Engineer: How does a nanobody grip a surface where acidic loops, which favor water, run alongside hydrophobic side chains, which favor burial? The target is a Knr4/Smi1-like domain-containing protein from Pseudomonadota.

Its sequence: MFIPNGKADLQSIINFEHEFHFQIPDDYRKFLQDSNGGACKNSQIKSQELGDLLIDYLFGLDGVDELNLRFWKNELKSEIPQDSLIIGSDSGGGFLLLCLEEGLEGIYYYDHSYLFESSSDTRNTYFIFSTFHELYLELKK

The starting nanobody: EVQLVESGGGVVQPGGSLRLSCVASRIIKGINAMAWYRQTPGNQRDWLATILSSGYARYADSVKGRFTVSRDNAKNTVYLQMNSLRPEDTALYYCRDRVRGYWGQGTLVTVSS

Here is the predicted structure of the unmutated complex.
């Protein structure tokens, strides 16, 4: 079950793109316009490498503190690629990353807290989907 | 500060192979995404391949099937295996940390008969 935060207006999205020098993919832009983030209730993502991932929240433009896209972009800028966004979280301290870097486009899981035994300082980032739309379909199941 | 040092370049005949190495001076906290680029005189650096610490890798179409990127996390080393080399692969080859933006100094590969 997905509980949207609200809707982001187009100008807010354009301002965000200019502020961080992004061109948000069309599927993620539509999600921000329609839902602007939200809470994920009992939402699992199946990953071949990590098994089931329990995602608890997708971030938005109008969220407070850790629920805001800007918060994590600023907080983790030295840890993530420049052309990427932290777009969601699980309860264990892991993150969903939308990467726009040429050659890495896609949705990744960043296991910041080493929730999984296979994760470490030298292995912490896992590809899960090619597009945000694929992620969103999985979260809505 | 992380230093990146490439090695393994040299002269090889067309159809030959080379293996390049890129050693990082220390373990990098956060996401680790290392990439290979190449540059010919007067041109921009061209992206070739990227590899994550997990081993997940992607390639430019121009080298897919001929080049393979791999890594040894214990040694902080990324490799580029180059097979079926052609004269147009002649270039200065660089590794790069895609997260922090560091570049190595490059290693020269020359493919000539």
């Amino acid at each position: 079950m997905f509980i949207p935060n609200g809707k982001a207006d187009l100008q807010s999205i354009i301002n965000f793109e200019h502020e961080f020098h992004f061109q948000i993919p069309d599927d993620y832009r539509k999600f921000l316009q329609d839902s602007n983030g939200g809470a994920c209730k009992n939402s699992q993502i199946k990953s071949q490498e990590l098994g089931d991932l329990l995602i608890d929240y997708l971030f938005g433009l109008d969220g407070v503190d850790e629920l805001n896209l800007r918060f994590w972009k600023n907080e983790l800028k030295s840890e993530i690629p420049q052309d990427s966004l932290i777009i969601g979280s699980d309860s264990g301290g892991g993150f969903l990353l939308l990467c726009l870097e040429e050659g890495l486009e896609g949705i990744y899981y960043y296991d910041h807290s080493y929730l999984f035994e296979s994760s470490s300082d030298t292995r912490n980032t896992y590809f899960i989907f090619s597009t945000f739309h694929e992620l969103y379909l999985e979260l809505k199941k | 500060e992380v230093q990146l040092v490439e090695s393994g370049g040299g002269v090889v005949q067309p159809g030959g192979s080379l293996r390049l190495s890129c050693v990082a001076s220390r373990i990098i906290k956060g996401i680790n995404a290392m990439a290979w680029y190449r540059q010919t005189p007067g041109n921009q650096r061209d992206w070739l391949a990227t590899i994550l610490s997990s081993g997940y890798a992607r390639y430019a179409d121009s080298v897919k099937g001929r080049f393979t990127v791999s890594r040894d996390n214990a040694k902080n080393t990324v490799y580029l295996q180059m097979n079926s080399l052609r004269p147009e692969d002649t270039a200065l080859y660089y590794c790069r940390d895609r997260v922090r933006g560091y570049w190595g100094q490059g290693t020269l590969v020359t493919v000539s008969s």

Analyst: It has to cover the hydrophobic groups without stranding the polar ones. Every structure and every shift in binding here is computed, with no measurement to confirm it. Numbering is sequential along each chain, not an antibody scheme.

Engineer: What comes of changing the binder's leucine 52 to valine and serine 54 to asparagine, in CDR2?

Analyst: The starting design has no reliable placement on the target, so its contacts are unknown. The pair ranks worse, and the placement stays uncertain.

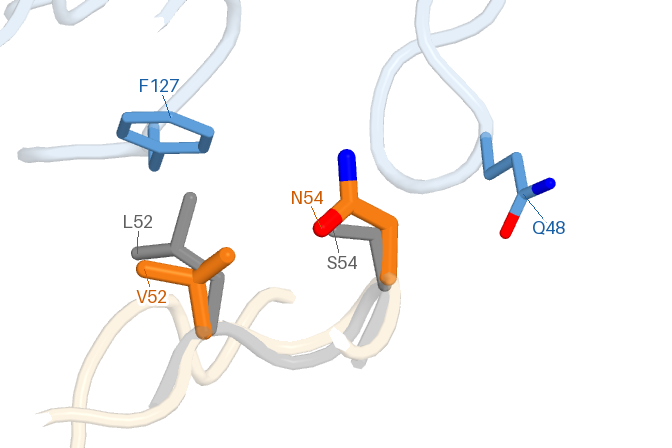
Leucine 52 to valine and serine 54 to asparagine, with old side chains gray, new ones orange, and target Gln48 and Phe127 blue. Dashes in these pictures mark polar contacts in a single prediction; the discussion ignores those that don't recur across predictions.

Engineer: And isoleucine 31 to glutamine in CDR1, with valine 99 to threonine in CDR3?

Analyst: These polar replacements are disfavored by the calculation, with no dependable structure to say why.

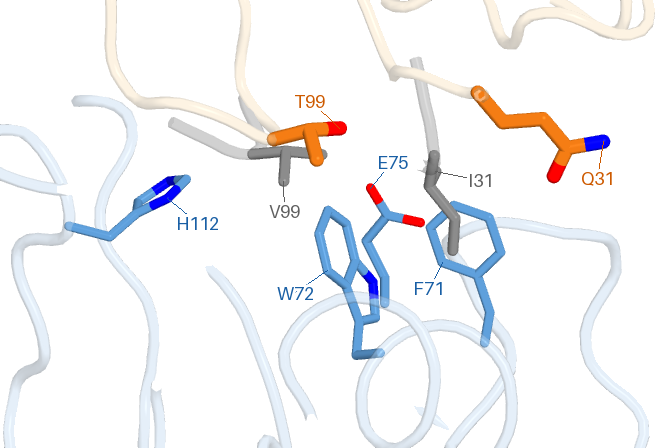
Isoleucine 31 to glutamine and valine 99 to threonine, with target Phe71 and Trp72.

Engineer: Leucine 52 to phenylalanine and tyrosine 56 to valine?

Analyst: Moving the aromatic ring within CDR2 is predicted to be harmful. The contacts remain unresolved.

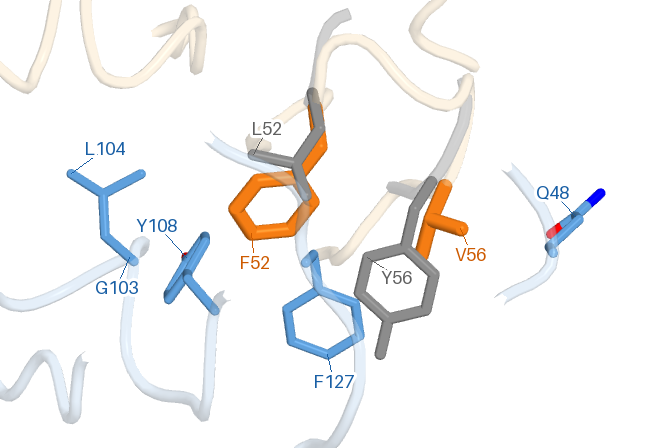
Leucine 52 to phenylalanine and tyrosine 56 to valine, with target Leu104 and Tyr108.

Engineer: How about asparagine 32 to leucine in CDR1 and arginine 100 to phenylalanine in CDR3?

Analyst: This more hydrophobic design ranks worse and still finds no convincing position.

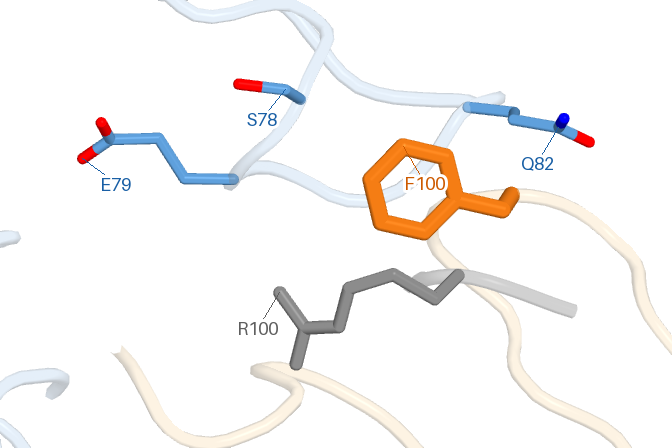
Arginine 100 to phenylalanine, with target Ser78, Glu79 and Gln82.

Engineer: Leucine 52 to asparagine, with arginine 100 to leucine?

Analyst: That is computed to be unfavorable, again without trustworthy contacts. The starting sequence remains the baseline.

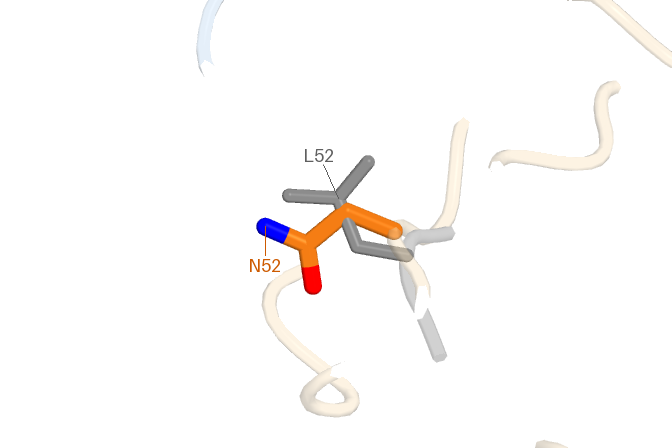
Leucine 52 to asparagine, with no target residue near enough to draw.

Engineer: What about arginine 98 to leucine and arginine 100 to threonine, in CDR3?

Analyst: The pair ranks far better and becomes the baseline. The binder now has a defined position, with Leu98 against target Glu101 and Leu104, while Thr100 makes no consistent contact. Leucine plausibly suits that hydrophobic neighbor better than arginine does, but neither mutation can take sole credit.

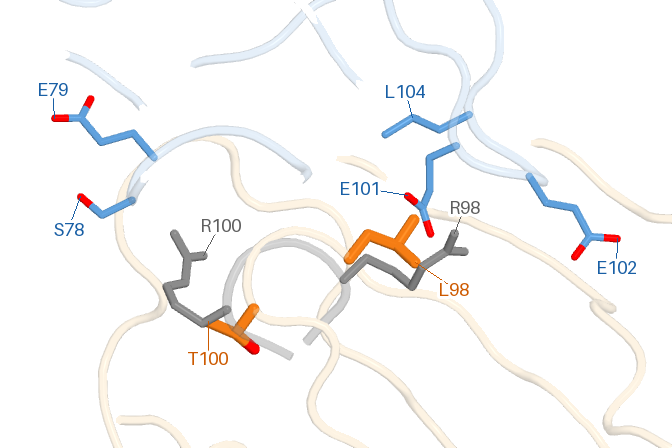
Arginine 98 to leucine and arginine 100 to threonine, with target Glu101 and Leu104.

Engineer: Lysine 29 to tyrosine in CDR1, with serine 54 to asparagine?

Analyst: Lys29 has no regular partner, while Ser54 hydrogen-bonds to the target's Thr125 backbone and touches Tyr126. The step is strongly disfavored, and the placement becomes uncertain again. Asparagine may fit poorly where serine sits, though the tyrosine could also be responsible.

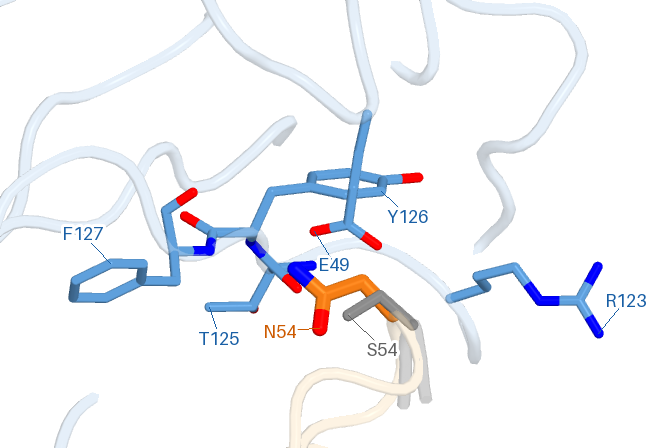
Serine 54 to asparagine, with target Thr125 and Tyr126.

Engineer: Threonine 50 to alanine and arginine 58 to lysine, in CDR2?

Analyst: Thr50 hydrogen-bonds to the target's Gly103 backbone. Arg58 touches target Leu104 and holds Glu105 through a salt bridge and a bond to its backbone. The step ranks better and is kept. Ala50 now meets target Leu104, and Lys58 meets Gly103. Binder Arg96 loses its salt bridge to Glu101, but binder Tyr56, Val99 and Thr100 gain contacts with target Leu104, Ser78 and Gln82, respectively. The resettled fit seems to outweigh the lost salt bridges.

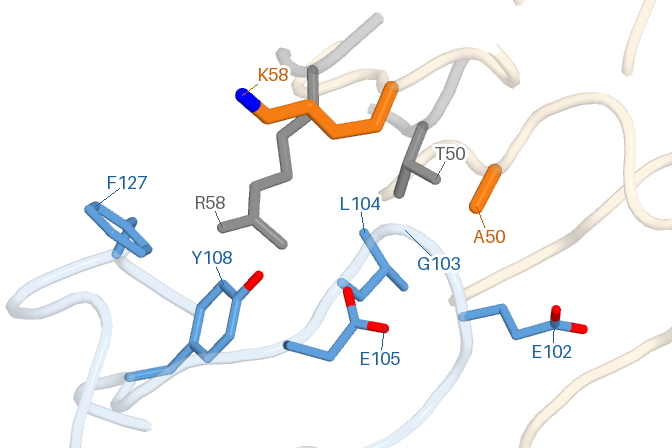
Threonine 50 to alanine and arginine 58 to lysine, with target Gly103, Leu104 and Glu105.

Engineer: In CDR1, glycine 30 to lysine and isoleucine 31 to tryptophan?

Analyst: Gly30's backbone hydrogen-bonds to target Asn124. Ile31 pairs backbones with target Glu79 and nestles among Ile80, Pro81, Leu97, Tyr110 and Thr125. The variant is expected to be a much weaker binder. Lys30 touches Glu79, but Trp31 has no lasting contact, suggesting that it is too large for that pocket.

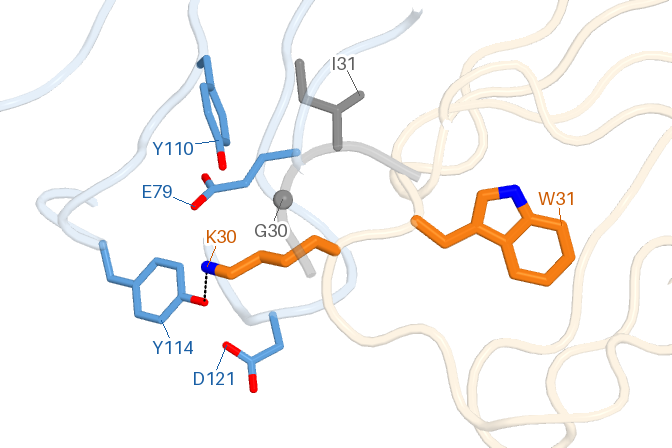
Glycine 30 to lysine and isoleucine 31 to tryptophan, with target Glu79 and Tyr110.

Engineer: Serine 53 to phenylalanine and serine 54 to threonine?

Analyst: In this baseline, both CDR2 serines hydrogen-bond to the target's Thr122 backbone. The pair ranks far worse. Both replacements touch target Arg123, and Phe53 also touches Thr122, but the bonds disappear. Added bulk probably holds the loops apart.

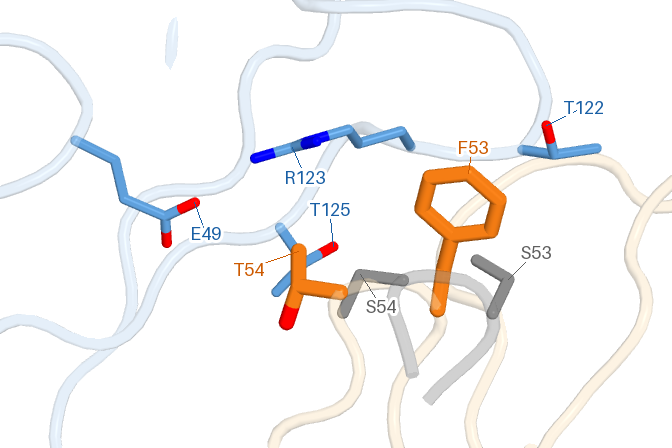
Serine 53 to phenylalanine and serine 54 to threonine, with target Thr122 and Arg123.

Engineer: What happens with leucine 98 to isoleucine and threonine 100 to tyrosine?

Analyst: Both original residues bond through their backbones to target Gln82, and Leu98 touches Glu101. The step is predicted to be very harmful. Ile98 touches target Pro81 and Glu101, and Tyr100 bonds to the Ser78 backbone. Both Gln82 bonds vanish, which may explain the cost.

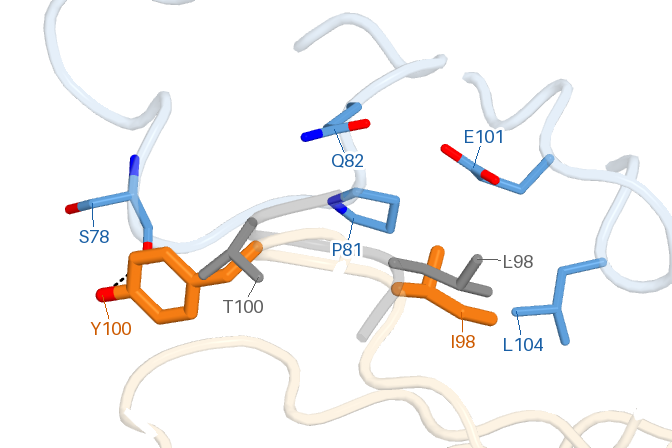
Leucine 98 to isoleucine and threonine 100 to tyrosine, with target Ser78, Gln82 and Glu101.

Engineer: Alanine 50 to lysine alone?

Analyst: Ala50 rests against target Leu104. The mutation is computed to be highly unfavorable, leaving no reliable placement. There is probably no room for a long, charged side chain, despite the nearby glutamates.

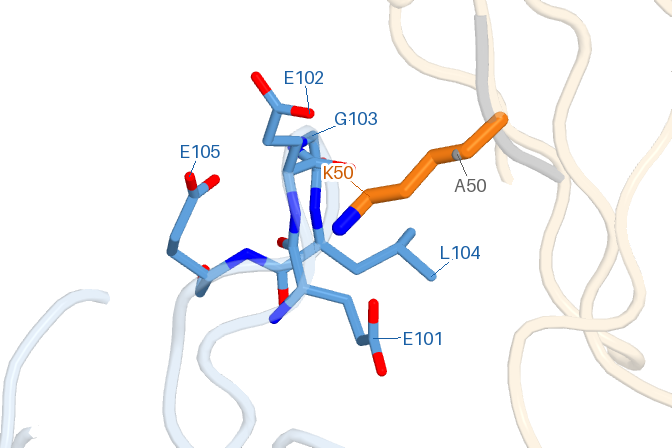
Alanine 50 to lysine, with target Glu102, Gly103 and Leu104.

Engineer: And leucine 98 to tryptophan?

Analyst: Leu98 has its backbone bond to target Gln82 and its contact with Glu101. Tryptophan ranks worse. It reaches target Pro81, Cys99, Leu104 and Tyr108 but gives up both original contacts, and binder Ser53 loses its bond to Thr122. The large ring may shift the whole binder.

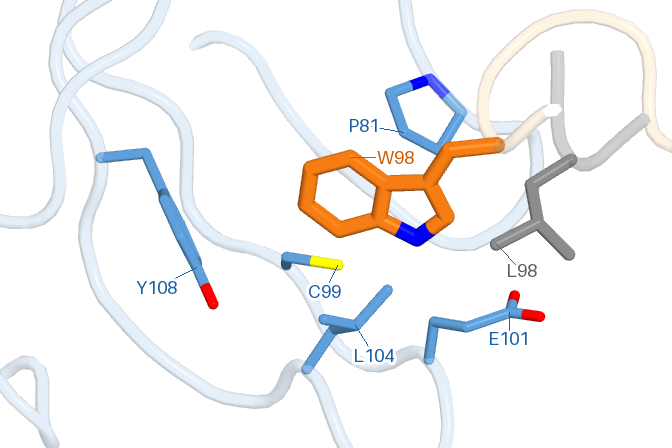
Leucine 98 to tryptophan, with target Pro81, Cys99, Leu104 and Tyr108.

Engineer: And leucine 98 to tyrosine?

Analyst: Starting from those same contacts, this is expected to be a much stronger binder and becomes the baseline. Tyr98 keeps both, touches target Leu104 and hydrogen-bonds to the Glu102 backbone. The binder's framework Tyr37 also gains a bond to Glu102, although Ile31 loses touch with target Leu97. Tyrosine likely offers a ring that fits and a hydroxyl that finds a partner.

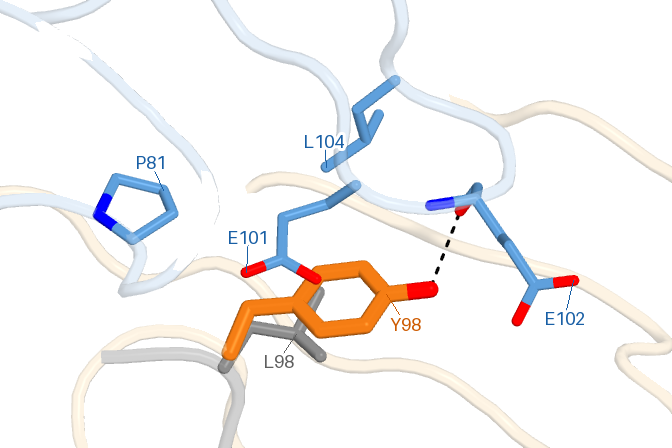
Leucine 98 to tyrosine, with target Glu101, Glu102 and Leu104.

Engineer: Isoleucine 31 to leucine, with valine 99 to isoleucine?

Analyst: Ile31 touches target Ile80, Pro81, Tyr110 and Thr125, while Val99 lies along Ser78 through Pro81. The pair is strongly disfavored by the calculation. Leu31 gains target Leu97 but loses Ile80 and Tyr110, and Ile99 loses Ser78. Since both remain hydrophobic, shape appears to matter.

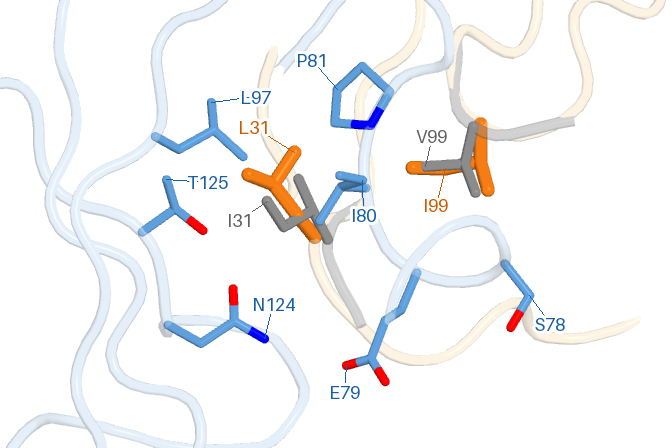
Isoleucine 31 to leucine and valine 99 to isoleucine, with target Ile80, Pro81 and Leu97.

Engineer: What does glycine 30 to tyrosine do?

Analyst: Gly30 supplies the backbone bond to target Asn124. The mutation ranks far worse. Tyr30 touches target Arg123 instead, and binder Ile31 loses Glu79, Ile80 and Pro81. New hydrogen bonds from binder Asn32 and Ser54 apparently cannot make up for dislodging it.

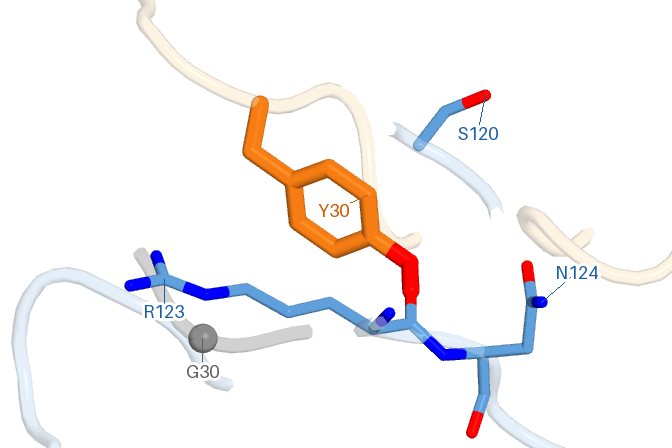
Glycine 30 to tyrosine, with target Arg123 and Asn124.

Engineer: Glycine 30 to leucine, with valine 99 to alanine?

Analyst: Gly30 bonds to target Asn124, and Val99 covers Ser78 through Pro81. The step is predicted to be very harmful. Leu30 keeps the bond and touches target Glu79 and Tyr110, but Ala99 only grazes its loop, and binder Ser54 loses its Thr122 bond. Crowding at 30, thinner packing at 99, or both could be responsible.

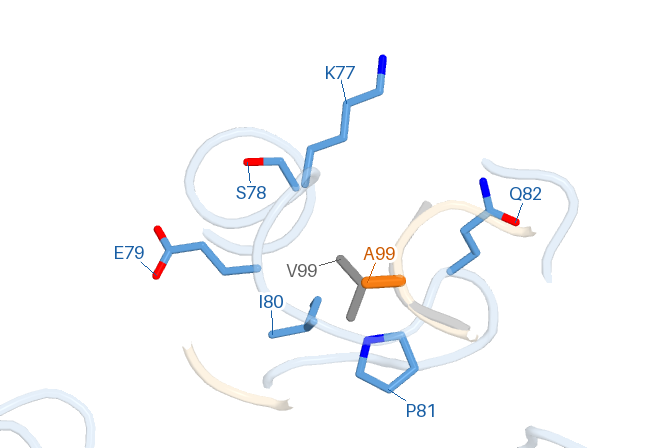
Valine 99 to alanine, with target Ser78, Ile80 and Pro81.

Engineer: Which design ranks best overall?

Analyst: The one carrying threonine 50 to alanine, arginine 58 to lysine, arginine 98 to tyrosine and arginine 100 to threonine. It ranks far better than the start and has a confidently predicted interface.

Its sequence: EVQLVESGGGVVQPGGSLRLSCVASRIIKGINAMAWYRQTPGNQRDWLAAILSSGYAKYADSVKGRFTVSRDNAKNTVYLQMNSLRPEDTALYYCRDYVTGYWGQGTLVTVSS

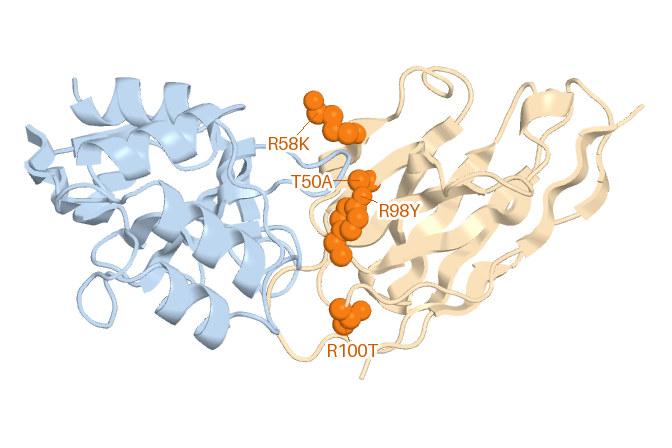
The final complex, with the target pale blue, the binder pale orange and the mutated side chains as orange spheres.

Engineer: So what does this target want from a binder?

Analyst: The predictions favor close packing and hydrogen bonds to the target's loop backbones. The clearest preference is tyrosine at binder position 98, against target Leu104 and bonded to Glu102, which framework Tyr37 and Trp47 also hold. Binder Ala50, Leu52 and Tyr56 help cover Leu104, with Lys58 beside target Gly103.

The calculations also favor glycine at binder position 30. Mostly on the evidence of paired mutations, they prefer beta-branched, hydrophobic Ile31 and Val99 against target Ile80 and Pro81, small serines at 53 and 54 beside target Thr122, and Thr100 with its backbone bonded to target Gln82.

They argue against bulk at binder positions 30, 31, 53 and 54, tryptophan at 98, and lysine at 50. Acidic as these loops are, the modelled interface rewards fit more than added positive charge.